Substitutions in a minibinder against a Bacteroidota cupin domain-containing protein

The target was a cupin domain-containing protein from Bacteroidota, possibly a single domain of it.

Target sequence: MQEITFPAGQTAPKHLHPCPVVGYIKSGSVLFQIEGQEAVILNEGDSFYEPRNTNILHFDNASKDQPMAFIAFYLKEDKEANVQII

Starting minibinder sequence: SNQEETDLQLFLKILKKAFAKLMAILKNTKGGDEDTKAEIRRIIRMLKKKMARLLRQFLKEQN

All structures and binding outcomes described here were computed, and none was measured.

Round 1 introduced K17Q and K21N in the binder's first helix, where Lys17 lay against target Tyr24 and Lys21 against target Ser47. The pair seemed to leave predicted affinity far lower than that of the starting sequence, which remained the working design. The variant could not be placed reliably on the target. Shorter amides may have offered less contact surface than the lysines, although neither substitution was tested alone.

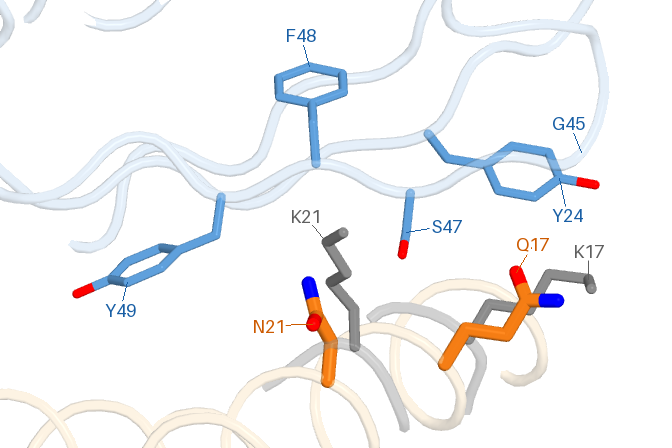
K17Q and K21N near target Tyr24 and Ser47, with old side chains in gray, new ones in orange and target residues in blue. Each close-up shows one of several predicted models, with close polar atoms joined by dashes; some don't hold up in repeat predictions, and the text doesn't count them.

Round 2 combined A18M in the first helix with E39L in the second. Ala18 grazed target Val22 and Ser47, and Glu39 formed a salt bridge with target Arg52. Once both were in place, the binder was predicted to bind far more loosely, and they were dropped. No dependable complex emerged. Leucine cannot pair with arginine's charge, a plausible cost that left the effect of methionine unknown.

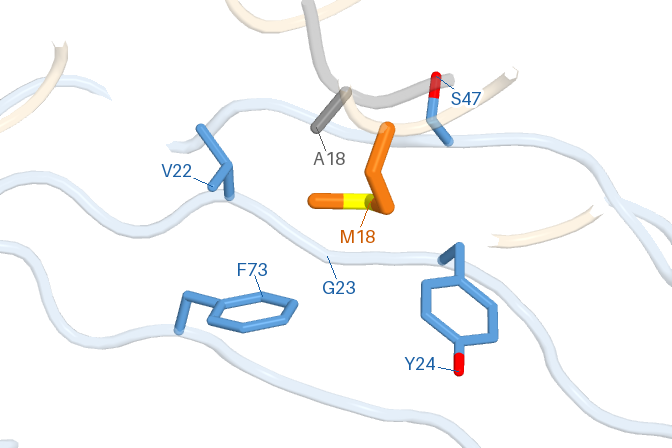
A18M beside target Val22, Gly23 and Phe73.

Round 3 tested F11L and I43K. First-helix Phe11 contacted target Met1, while second-helix Ile43 sat among target Pro20, Tyr49 and Leu75. All told, the variant was predicted to bind much more weakly and was discarded. Its position on the target was uncertain, but Lys43 would have brought a charge into a largely nonpolar patch near target Arg52, making it the likelier cause.

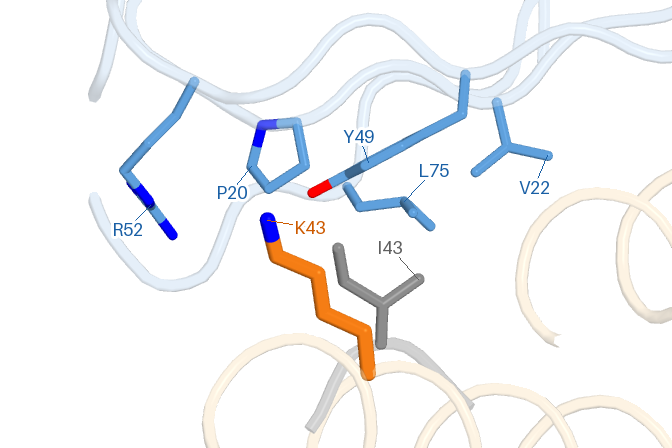
I43K overlaid on the earlier design's pose, with target Pro20, Tyr49, Arg52 and Leu75.

Round 4 paired K17I with E39N, replacing the binder residues that met target Tyr24 and Arg52, respectively. The variant's affinity was estimated to be far below that of the working design, which was retained. No binding mode was resolved. Asparagine is polar but neutral and shorter than glutamate, so it probably could not stand in for the salt bridge.

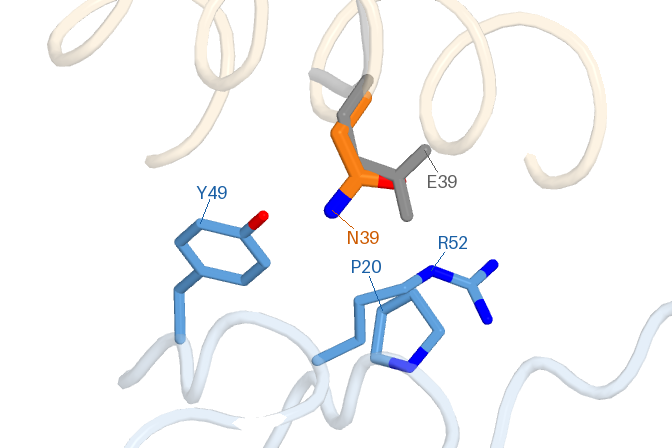
E39N overlaid on the earlier design's pose, near target Tyr49 and Arg52.

Round 5 repeated K17I, at the contact with target Tyr24, alongside R42K in the second helix, where Arg42 brushed target Glu77. With these substitutions, the modelled binder appeared to bind far less tightly, and neither was kept. Its placement was again unreliable. Because R42K preserved the charge, suspicion fell more on the loss of the long, flexible Lys17, though the pairing could not establish this.

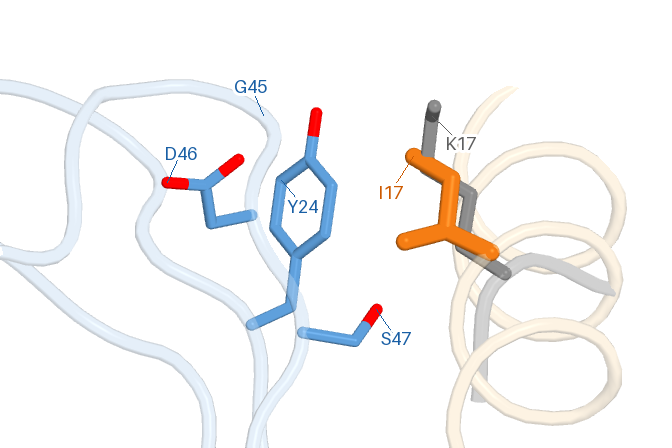
K17I overlaid on the earlier design's pose, near target Tyr24, Asp46 and Ser47.

Round 6 made E39Y and M46I in the second helix. Glu39 paired with target Arg52, and Met46 rested on target Leu75 and Glu77. The substitutions left a much weaker predicted binder and were rejected. No trustworthy complex was obtained. Tyrosine removed the negative charge, and branched isoleucine may have lacked methionine's reach toward the target loop.

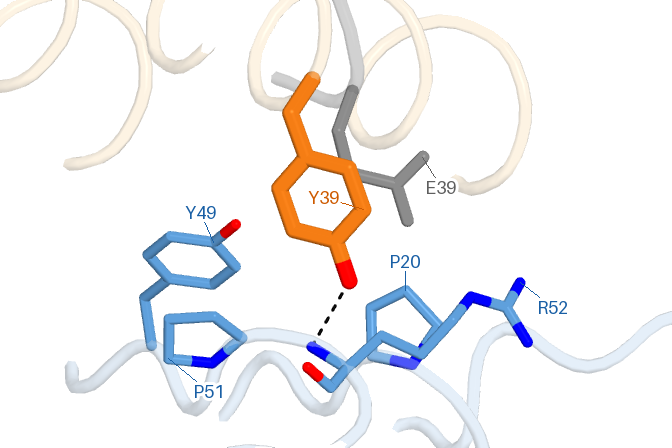
E39Y near target Tyr49, Pro51 and Arg52.

Round 7 combined K13Y with E39F. First-helix Lys13 only skimmed target Tyr24, whereas Glu39 held the salt bridge to target Arg52. It seemed that the pair lowered predicted affinity sharply, so the working design stood. The variant had no well-defined position. Aromatic rings can stack against arginine, but nothing here suggested that this could replace the charge pair.

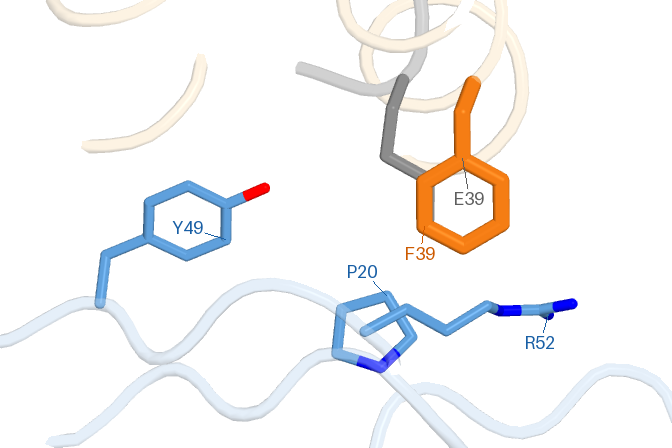
E39F near target Pro20, Tyr49 and Arg52.

Round 8 shortened two second-helix side chains with E39A and I43V. Glu39 faced target Arg52, and Ile43 contacted target Pro20, Tyr49 and Leu75. Once shortened, the binder was expected to bind far more loosely, and the variant was set aside. It could not be docked with any certainty. Loss of Glu39, shared with several earlier variants, was a more likely explanation than the conservative change to valine.

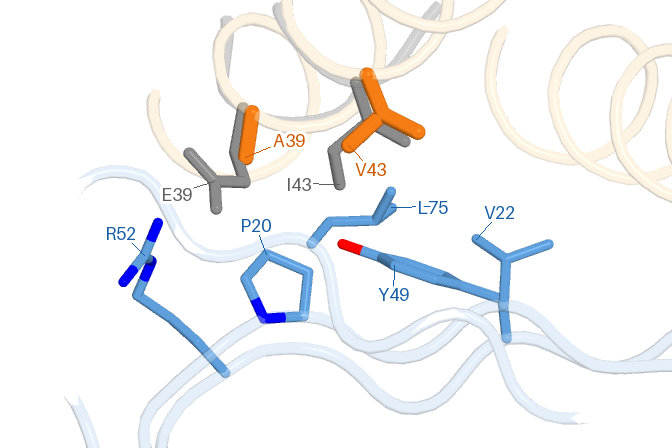
I43V and E39A overlaid on the earlier design's pose, with target Pro20, Tyr49, Arg52 and Leu75.

Round 9 introduced L10F and L15V in the first helix. Leu10 had no persistent contact with the target, and Leu15 lay on target Phe73. All told, the variant was predicted to bind more strongly, and it became the working design. Phe10 reached target Tyr24, Lys26 and Ile71, while Val15 only grazed Phe73. In the binder's second helix, Leu47 and Lys50 now met target Phe73, and Met46 met target Lys76. The ring probably extended the nonpolar interface across the target's strands, though the gain belonged to the pair.

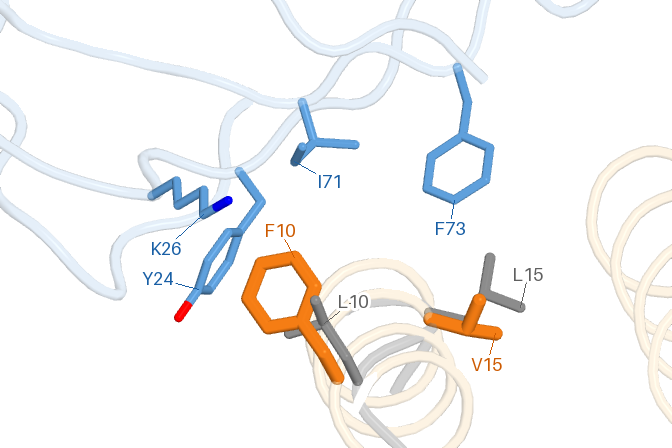
L10F and L15V with target Tyr24, Lys26, Ile71 and Phe73.

Round 10 tested I25W and I40V, one in each helix, where both isoleucines contacted target Tyr49. The variant's affinity was estimated to be far lower than that of the working design, and it was not pursued. No reliable arrangement was found. Tryptophan may have been too bulky beside the tyrosine, a larger disturbance than the methyl group lost at binder position 40.

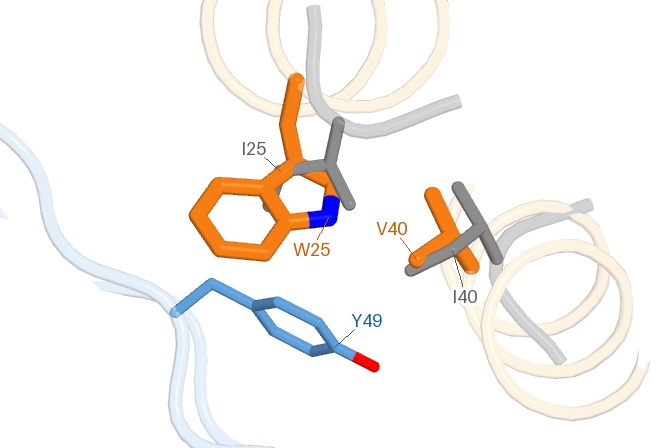
I40V and I25W beside target Tyr49.

Round 11 paired K21N with R42E. Lys21 now lay against target Ser47 and Phe48, while Arg42 contacted target Glu77 and sat close to the like-charged target Arg52. With this pair, the binder appeared in the prediction to bind much less tightly, and both were dropped. The complex was poorly defined. Glutamate might have relieved repulsion from Arg52, but could equally have been repelled by Glu77.

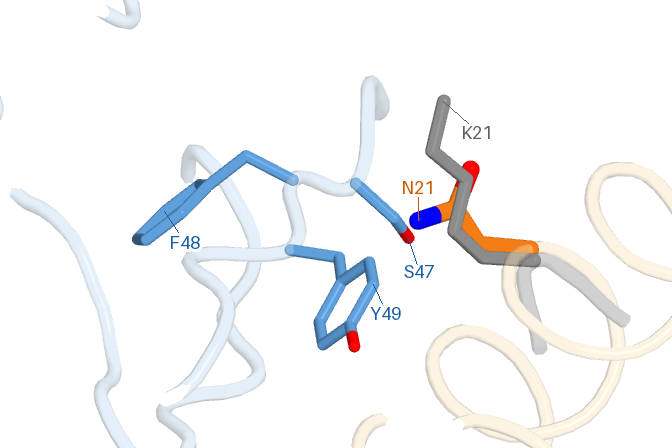
K21N near target Ser47, Phe48 and Tyr49.

Round 12 combined K21N with R42S, again replacing the lysine at target Ser47 and Phe48 and the arginine near target Glu77 and Arg52. This left a far weaker predicted binder, and the working design was unchanged. No credible placement resulted. A neutral residue at binder position 42 thus fared like an acidic one, but the shared K21N kept the cause ambiguous.

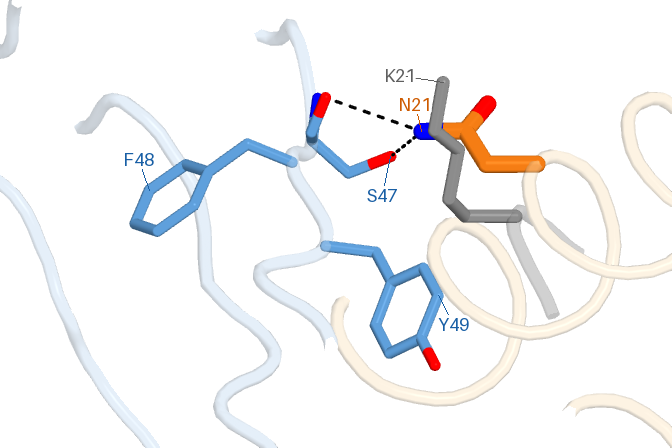
K21N with target Ser47, Phe48 and Tyr49.

Round 13 trimmed both helices with I14V and I43V. Ile14 contacted target Tyr24, Ile71 and Phe73, and Ile43 contacted target Pro20, Tyr49 and Leu75. The pair seemed to leave predicted affinity higher and was carried forward. Val14 kept the same partners, while Val43 gave up Leu75, which binder Leu47 and Lys50 now touched. Binder Glu39 lay more closely along target Arg52, although Ile40 left target Tyr49 and Lys50 left target Phe73. Smaller side chains may have let the helices settle better. The result also pointed to E39A as the liability in round 8.

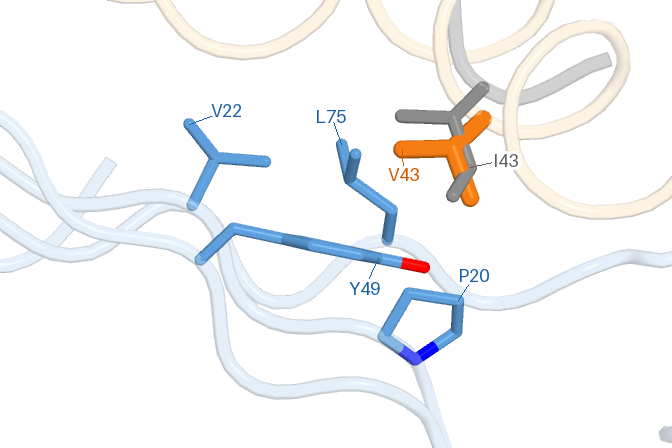
I43V among target Pro20, Val22, Tyr49 and Leu75.

Round 14 made E39K and K50Y in the second helix, where Glu39 paired with target Arg52 and Lys50 contacted target Leu75. Once these were introduced, the binder was predicted to bind far more loosely, and they were rejected. Tyr50 hydrogen-bonded to the backbone of target Met1 and contacted Met1, Phe73 and Leu75. Binder Ala18 gained target Phe73, and Met46 lost target Lys76. Lys39 had no lasting contact, suggesting that trading the salt bridge for a like charge outweighed anything tyrosine added.

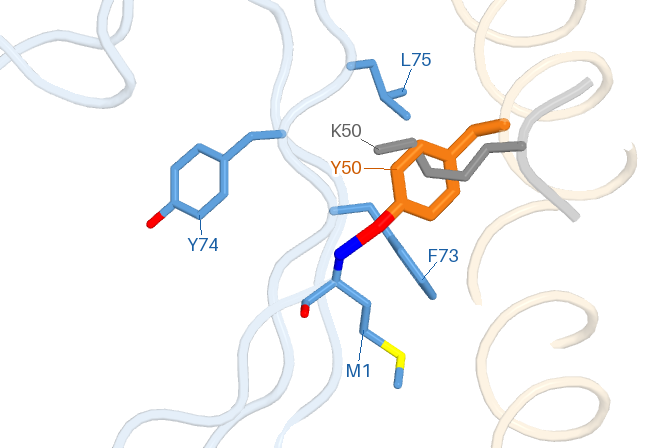
K50Y with target Met1, Phe73 and Leu75.

Round 15 tested F11I and V14F in the first helix. Phe11 touched target Met1 and Phe73, and Val14 touched target Tyr24, Ile71 and Phe73. All told, the variant was expected to bind much more weakly and was discarded. Ile11 retained only Met1, while Phe14 exchanged Ile71 for target Val22 and Gly23. Binder Lys50 shifted from target Leu75 to Phe73. The ring may have been too large for a site suited to valine, although F11I could also have contributed.

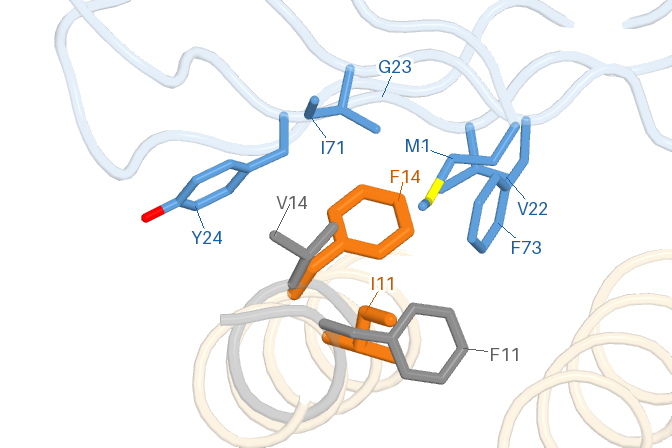
V14F and F11I with target Met1, Val22, Gly23, Tyr24 and Phe73.

Round 16 combined K13F with K21N. Lys13 lightly touched target Tyr24, and Lys21 rested on target Ser47. The variant's affinity was estimated to be close to that of the working design, which was kept. Phe13 made fuller contact with Tyr24 and Asn21 still met Ser47, but binder Leu47 lost target Phe73. Asparagine was therefore tolerated in this setting. Unless Phe13 or the intervening substitutions compensated for it, the losses in rounds 1, 11 and 12 probably owed more to changing binder Lys17 and Arg42.

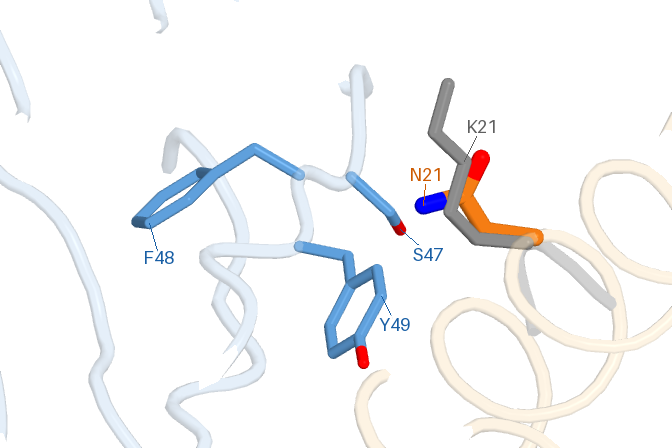
K21N beside target Ser47, Phe48 and Tyr49.

Round 17 introduced F11L and A18I in the first helix. Phe11 contacted target Met1 and Phe73, while Ala18 scarcely reached target Val22 and Ser47. With both, the modelled binder appeared to bind more tightly, and it became the working design. Leu11 kept Met1, and Ile18 lay against target Val22, Gly23 and Phe73. Binder Val14 lost target Phe73, and Lys50 largely withdrew from target Leu75. Isoleucine plausibly filled space that alanine had left over the glycine, though it was not tested alone. The tolerance of F11L here also implicated I43K in round 3.

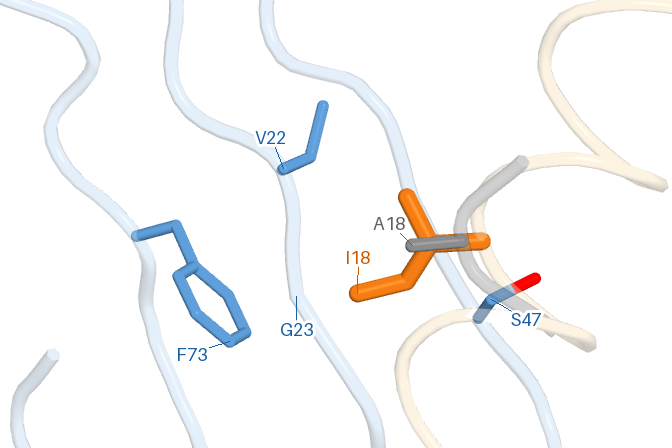
A18I with target Val22, Gly23, Ser47 and Phe73.

Round 18 placed an acid in each helix with V14D and K50E. Val14 contacted target Tyr24, and Lys50 grazed target Met1, Phe73 and Leu75. The pair left a much weaker predicted binder and was dropped. Asp14 still touched Tyr24 and Glu50 met Phe73. Binder Val15 and Lys21 gained target Phe73 and Phe48, respectively, but Phe10 lost target Tyr24, Lys26 and Ile71. Charged groups were probably costly against this nonpolar surface, and aspartate may also have disturbed the first helix.

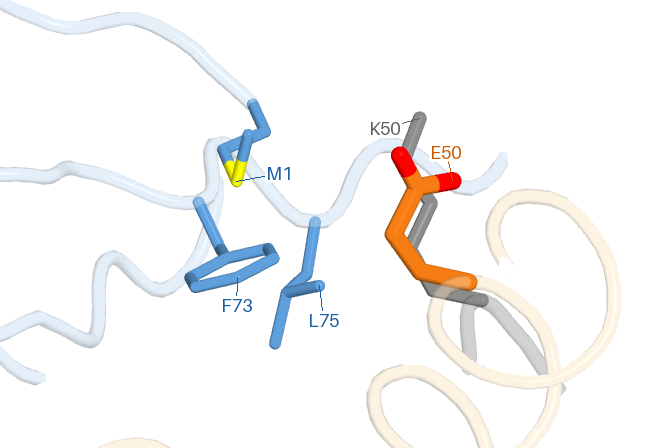
K50E near target Met1, Phe73 and Leu75.

Round 19 tested A20K in the first helix and G32L in the loop between the helices. Neither original residue had a steady contact with the target. The substitutions seemed to leave predicted affinity lower and were not kept. Both new residues also stayed clear of the target, while binder Lys50 gained target Phe73 and Leu47 lost target Leu75. These contacts did not clearly explain the result, though replacing a flexible glycine may have strained the loop.

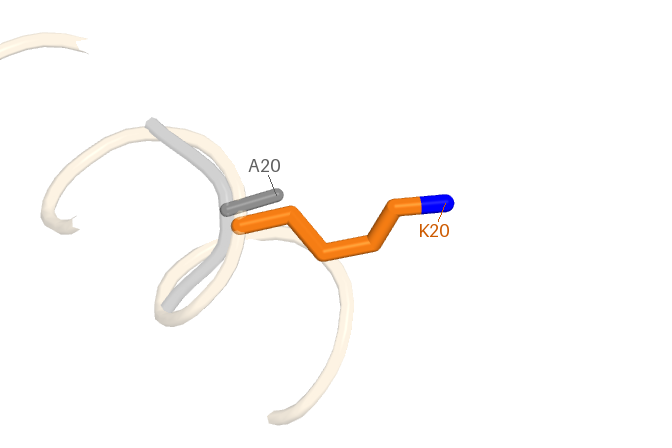
A20K, with no target residue close enough to be drawn.

The best design overall came from round 17 and carried L10F, F11L, I14V, L15V, A18I and I43V. It was predicted to bind far more strongly than the starting design, with a well-defined modelled interface.

Final sequence: SNQEETDLQFLLKVVKKIFAKLMAILKNTKGGDEDTKAEIRRVIRMLKKKMARLLRQFLKEQN

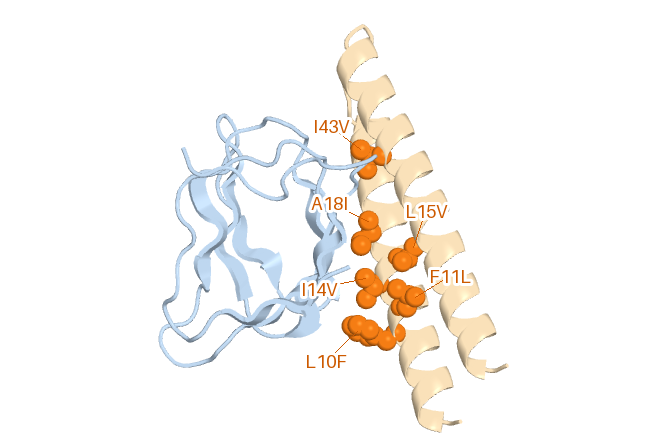
The whole final complex, with the target in pale blue, the binder in pale orange and side chains that differ from the start as orange spheres.

The predictions favored a closely fitted nonpolar face with an acidic partner for target Arg52, although paired substitutions made individual contributions inferences. On the binder's first helix, they favored an aromatic ring at position 10 over target Tyr24, Lys26 and Ile71, leucine at 11 against target Met1, small valines at 14 and 15, and isoleucine at 18 over target Val22, Gly23 and Phe73. Binder Leu22 and Ile25 covered target Tyr49. Binder Lys17, which lay on target Tyr24 and made a backbone hydrogen bond with target Ser47, appeared worth keeping, whereas position 21 could accept asparagine in one setting.

On the second helix, the clearest preference was for Glu39, since every variant lacking it was predicted to bind far more weakly. The favored arrangement also placed Val43 against target Pro20 and Tyr49, Met46 along target Leu75 to Glu77, and Leu47 on target Phe73 and Leu75. Binder Arg42 seemed best retained despite its proximity to target Arg52. The predictions argued against charges at binder positions 14 and 43, large rings at 14 and 25, and possibly replacing the loop glycine at 32.